Student: The target is a deacylase from Actinomycetes: MLELTPYGAQTVDPSEHYPTSVCELLTRLNARVQLIDPNFSDTAEFAERYHVPLERCLNALLVETKIEGERQPRLVMVPAHRRIGNSGLKRALGGKSSFMPADRALEVTGMQQGAVTPIGLPPEIPIALDSQALTESSYIIGGQDRSLKIEVPKESLQALADIDYQGLYS

The starting minibinder is: DDDDDDDDDDLEFLRDQINDAREDFLRLYQKFKENGGSVEDFLKALASEIKEYLKFLRTVLPN

In silico complex, binder last:
């Protein structure tokens, strides 16, 4: 687990911030919840402020994928130092994808912009990643709220994935 | 089933994303008008939306 406390983060009890179902999930995932300054919630600023390597940060891209004429939400997890490419995204998600605007993202997830996370994501939204390309033991992900980050083991991310696509990250 | 150009031109993708962004920003502006918020609040929302949009594009477009 990364050491963020010297830089002002605080490990917190998940029950202070999440409903019981999410807390039970966090326990099963061996996850740790940390309170941070929400002004440094964006990944590059977070990584600098709390001395976290970008390689340990996992960005969440919430997209709309066109499947048989219908736009469907997908969540794609990508290491902050990696890219995906449009062709890879299309192959992995099953259709052409577009950015999900903030109002729709809030409507479908209930999560703050910039803090969308697989933790507590509505189950109808598939989660995509490339587990073979996840080389670190644990990752920092969003916490639904810009004041919260969650550290999860790699194995836990693999367990969450609905789409595990080798070669997703370019 | 999707035989459409897998070598896909990134310019077409970018054009489609720009068209979507225009519609999204116009919708954001319309909500600001309807809700009577301050200009400062609108500018903060717009800046946040643009930031997330650029993060998406930087992740999915070639260098």

How does it sit?

Tutor: All structures and binding effects here come from prediction, not from experiment. In the binder's first helix, Phe13 rests on target Asn86, Gln17 hydrogen-bonds to the backbone of target Ser97 and Phe99, and Asp24 meets target Pro101. In the second, Glu52, Tyr53 and Phe56 gather around target Phe99, while Thr59 and Val60 pair backbones with target Ile84 and Asn86.

Student: Does changing binder Gln17 to Val and Arg27 to Leu favour binding or disfavour it?

Tutor: It is predicted to disfavour it. These nonpolar side chains cannot replace Gln17's hydrogen bonds or Arg27's salt bridge to target Asp103. The start remains the working design.

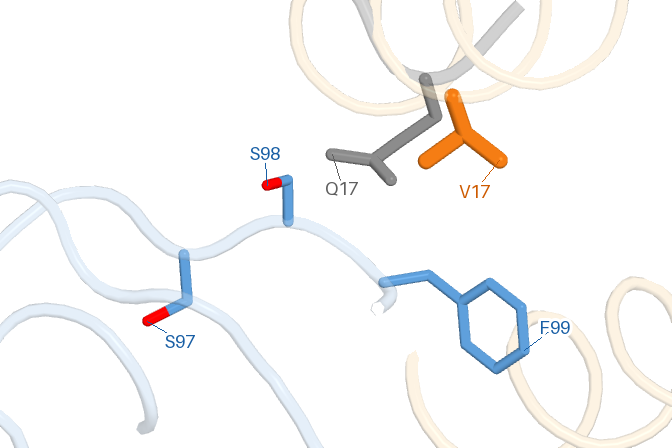
Gln17 to Val beside target Ser97, Ser98 and Phe99, with the old side chain gray, the new orange and target residues blue. Dashes in these pictures mark polar contacts in a single prediction; a bond that most other predictions lack is treated as absent in the text.

Student: Does the candidate with Asp2 to Asn and Glu52 to Asp bind more tightly?

Tutor: No, about as tightly in the prediction, so neither change stays. Position 2 has no stable contact. Asp52 avoids the like charge of target Asp42 and hydrogen-bonds to target Gln113, without evident benefit.

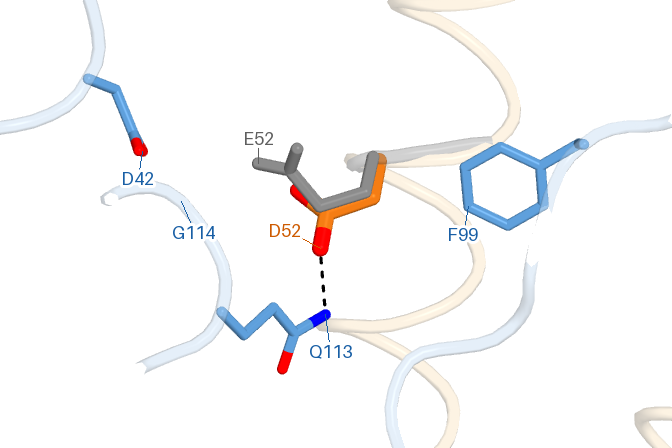
Glu52 to Asp beside target Asp42, Phe99 and Gln113.

Student: What would you anticipate from Phe13 to Leu, Asp24 to Phe, Arg58 to Glu and Asn63 to Pro?

Tutor: A decline in predicted binding. The first three keep their partners, but Pro63 loses a hydrogen bond to target Arg83, and Gln17 loses one to target Phe99.

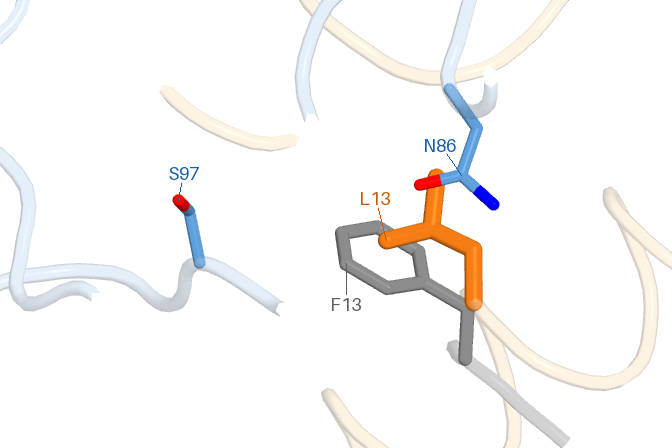
Phe13 to Leu beside target Asn86 and Ser97.

Student: Would skipping Gln17 to Glu with Tyr53 to Arg mean missing a better binder?

Tutor: Yes, it is predicted to bind better and becomes the working design. Glu17 keeps the bond to target Phe99's backbone, and Arg53 still lies against that residue. Binder Asp16 gains a salt bridge to target Lys96, while Asp20 loses one to target Arg71. Arginine might also ease repulsion within this very acidic binder.

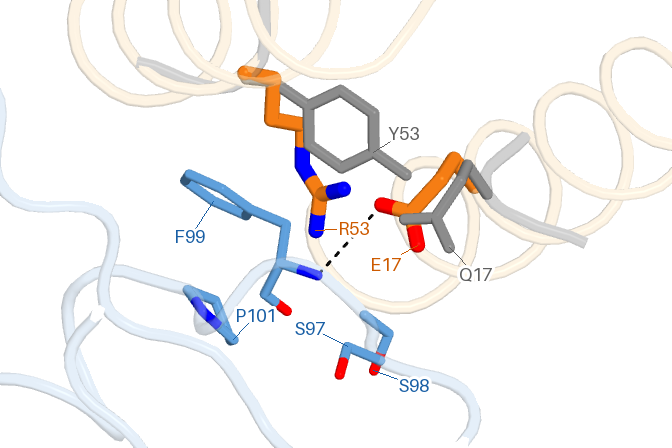
Gln17 to Glu and Tyr53 to Arg beside target Ser98, Phe99 and Pro101.

Student: Comment on how Phe13 to Asp with Glu17 to Leu affects binding.

Tutor: It strongly disfavours modelled binding. Asp13 only grazes target Asn86, where the ring used to rest, and leucine's side chain cannot hydrogen-bond to target Phe99.

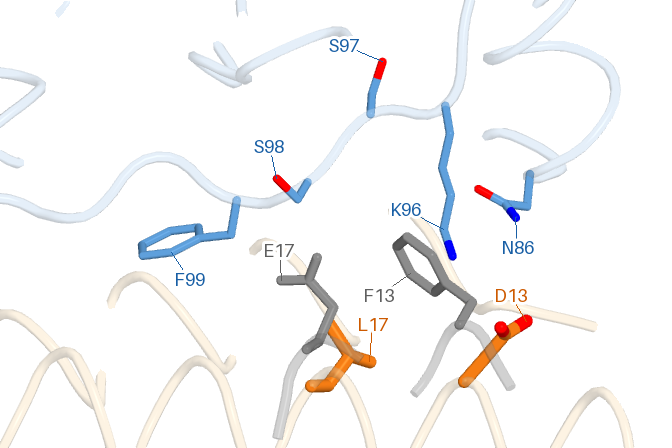
Phe13 to Asp and Glu17 to Leu beside target Asn86, Lys96 and Phe99.

Student: I need something at least as good as the working design. Do Asp2 to Leu, Asp24 to Phe and Thr59 to Lys clear that bar?

Tutor: Yes, they are predicted to surpass it, and all carry forward. Lys59 reaches the backbone of target Pro79, Ala80 and Arg82, whose carbonyl oxygens should suit its amine. Phe24 spreads across target Pro101, Ala102 and Asp103, while Leu2 finds no lasting partner. Phe24 also appeared in a losing candidate, so lysine is the likelier contributor, though it isn't isolated.

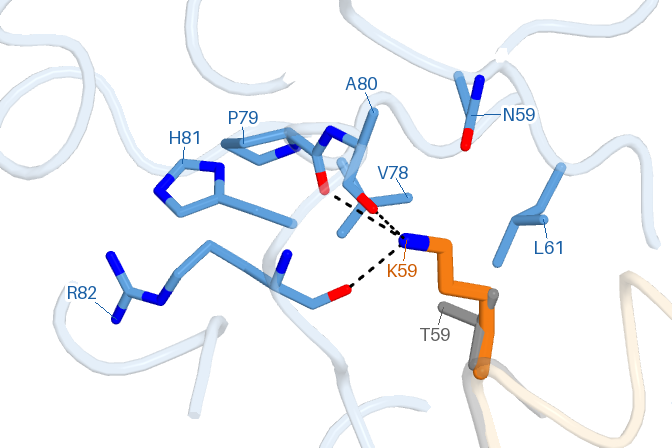
Thr59 to Lys beside target Asn59, Leu61, Pro79, Ala80 and Arg82.

Student: Do Glu49 to Lys and Phe56 to Leu favour binding or disfavour it?

Tutor: They disfavour it greatly, by prediction. Lys49 gives up hydrogen bonds to target Ala102 and Gln113. Phe56 spans a hydrophobic patch of target Leu61, Val63, Leu89 and Phe99, and the smaller leucine reaches only the last.

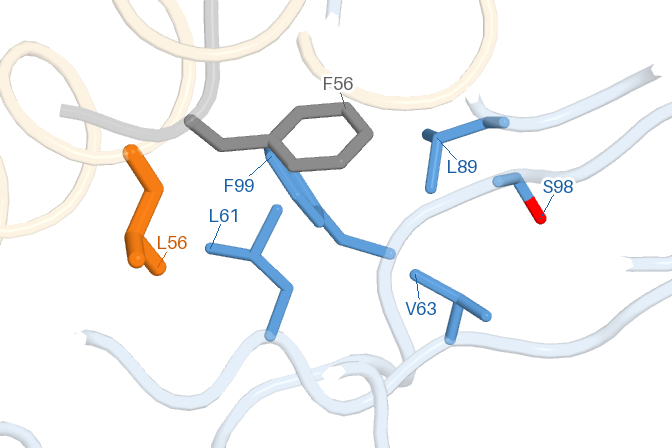
Phe56 to Leu beside target Leu61, Val63, Leu89 and Phe99.

Student: Is binding tighter with Asp10 to Glu, Phe24 to Lys, Arg53 to Glu and Val60 to Ser?

Tutor: No, it is predicted to be far weaker. This candidate cannot be placed reliably, so its contacts are unknown. Replacing three side chains that lay against the target may be too much.

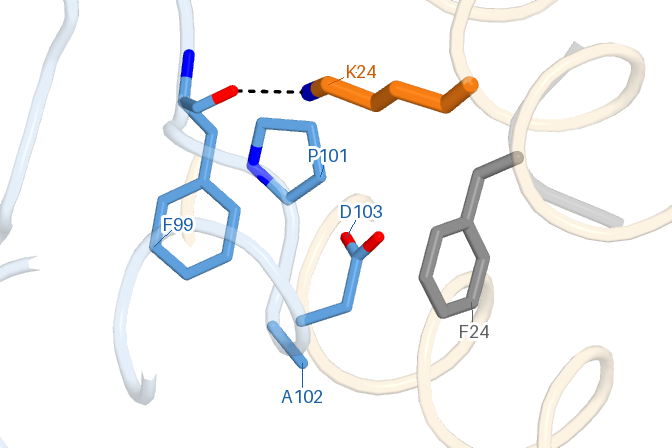
Phe24 to Lys beside target Pro101, Ala102 and Asp103.

Student: What would you expect from Asp10 to Leu, Ser48 to Leu and Val60 to Gly?

Tutor: A large computed decline. Glycine lacks the side chain that nestled against target Asn86 and Leu89, and may loosen the helix, as neighbouring Lys59 also loses some hydrogen bonds. Leu48 touches target Gln113 without serine's hydrogen bond, and position 10 was peripheral.

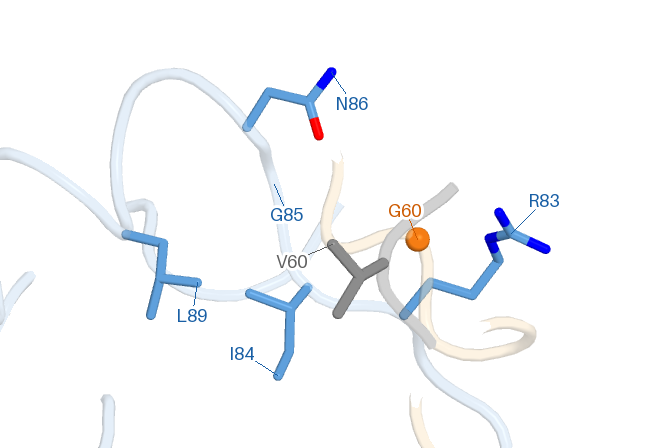
Val60 to Gly beside target Gly85, Asn86 and Leu89.

Student: Would I miss a better binder by leaving out Leu2 to Asp, Asp16 to Glu and Arg53 to Tyr?

Tutor: No, predicted binding falls sharply. Glu16 loses the salt bridge to target Lys96, while Tyr53 still meets target Phe99 and position 2 stays uninvolved. The contacts hardly explain so large a fall.

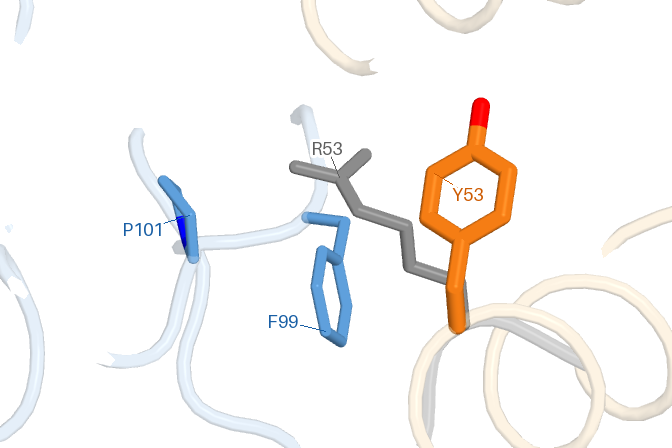
Arg53 to Tyr beside target Phe99 and Pro101.

Student: Tell me whether Glu12 to Arg, Glu17 to His and Lys59 to Gly favour binding.

Tutor: They are computed to disfavour it heavily. Gly59 loses all of lysine's side-chain contacts, and His17 touches target Phe99 without bonding to its backbone. Position 12 only brushes target Lys96 either way.

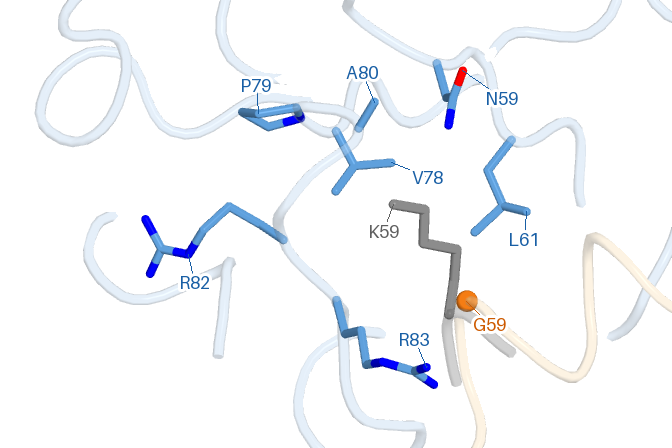
Lys59 to Gly beside target Pro79, Ala80 and Arg82.

Student: Does Glu17 to Ser with Lys51 to Ile at least match the working design?

Tutor: No, it falls short in the prediction. Serine seems too short to reach target Ser98 and Phe99, and isoleucine forfeits the salt bridge to target Asp42.

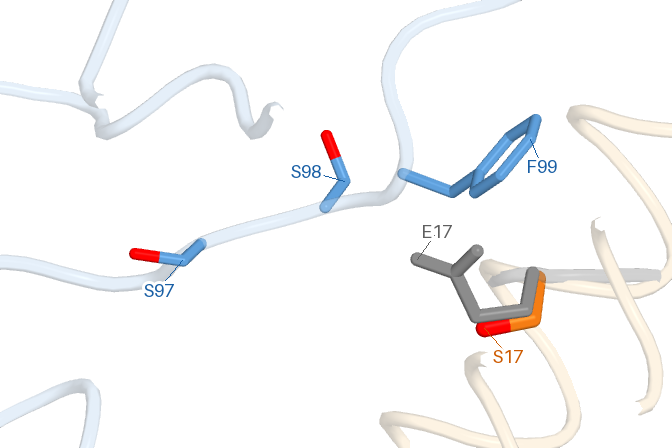
Glu17 to Ser beside target Ser97, Ser98 and Phe99.

Student: Do Asp7 to Lys, Phe32 to Tyr, Lys55 to Leu and Asn63 to Pro favour binding or disfavour it?

Tutor: They favour predicted binding, and all join the working design. The contacts don't show why. Positions 7 and 32 have no stable target partner, Leu55 loses a salt bridge to target Asp42, and Pro63 still rests on target Arg83. Binder Glu49 does regain contact with target Pro101.

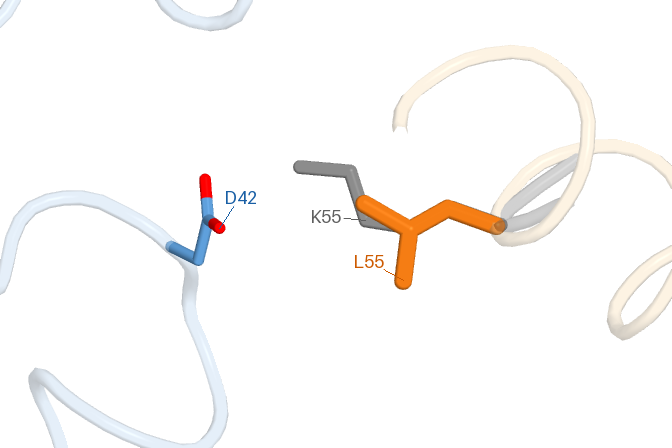
Lys55 to Leu beside target Asp42.

Student: Does the candidate with Asp16 to Asn, Lys51 to Ile, Arg53 to Glu and Pro62 to Val bind more tightly?

Tutor: No, far less tightly by prediction, with no dependable placement. It removes the charges that paired with target Lys96 and Asp42. Both unplaceable candidates carry Glu53, which makes that change suspect without isolating it.

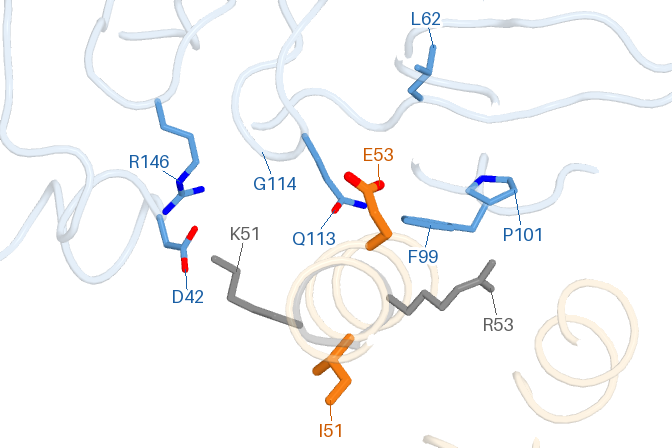
Lys51 to Ile and Arg53 to Glu, laid onto the earlier design's pose, beside target Asp42, Phe99 and Arg146.

Student: What would you anticipate from Asp8 to Glu, Asp9 to Glu, Glu17 to Gln and Phe24 to Tyr?

Tutor: A steep predicted decline. Tyr24 loses touch with target Ala102, and Asp16's bridge to target Lys96 disappears. Yet Gln17 keeps its contacts and Glu9 gains a bridge to target Lys90, so the size is hard to explain.

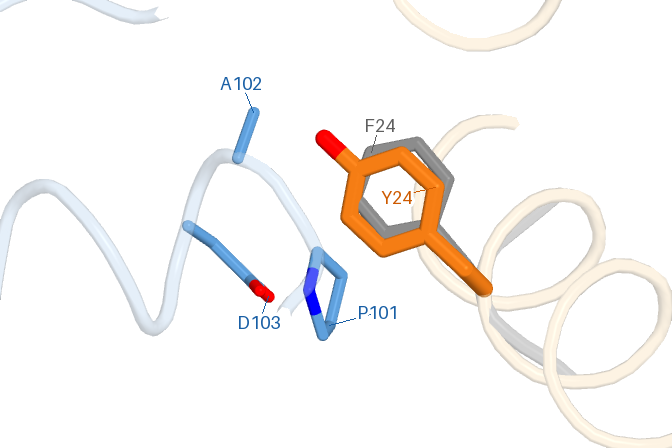
Phe24 to Tyr beside target Pro101, Ala102 and Asp103.

Student: Would skipping Asp9 to Glu, Phe13 to Asn and Glu17 to Arg cost me a better binder?

Tutor: No, modelled binding is much weaker. The new residues make polar contacts with target Lys90, Lys96 and Asn86 respectively, but these apparently cannot replace Phe13's ring and Glu17's bond to target Phe99.

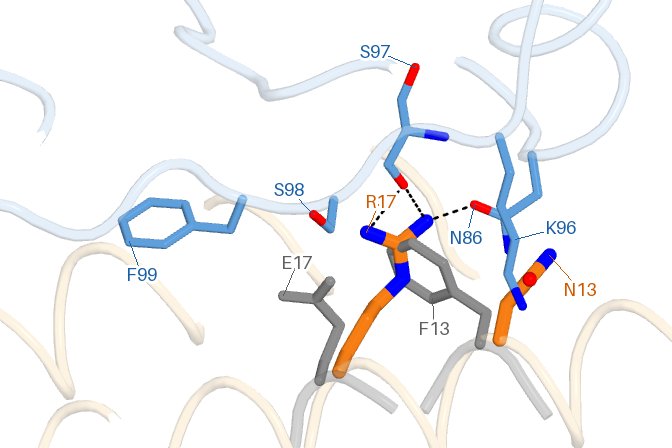
Glu17 to Arg and Phe13 to Asn beside target Asn86, Lys96 and Phe99.

Student: Which design is best overall?

Tutor: The working design, carrying Leu2, Lys7, Glu17, Phe24, Tyr32, Arg53, Leu55, Lys59 and Pro63. It is predicted to bind far better than the start, with a confidently modelled interface: DLDDDDKDDDLEFLRDEINDAREFFLRLYQKYKENGGSVEDFLKALASEIKERLLFLRKVLPP

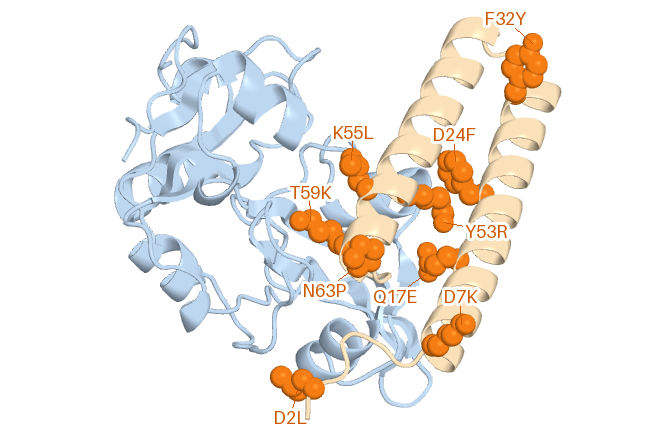
The final complex, with the target pale blue, the binder pale orange and side chains that differ from the start as orange spheres.

Student: So what does this target want?

Tutor: Changes came in groups, so each preference is an inference. The predictions favour side chains that hydrogen-bond to the target's backbone: Glu17 to target Phe99, and the long, positive Lys59 to target Pro79, Ala80 and Arg82. They favour hydrophobic bulk, with Phe56 on the patch around target Leu61, Phe24 over target Pro101, and Phe13 and Val60 against target Asn86. They also favour Arg53 beside target Phe99, and salt bridges from Asp16 and Lys51 to target Lys96 and Asp42. They argue against replacing Glu17, shrinking the hydrophobic contacts, putting glycine at binder position 59 or 60, and reversing the charge at 49 or 53.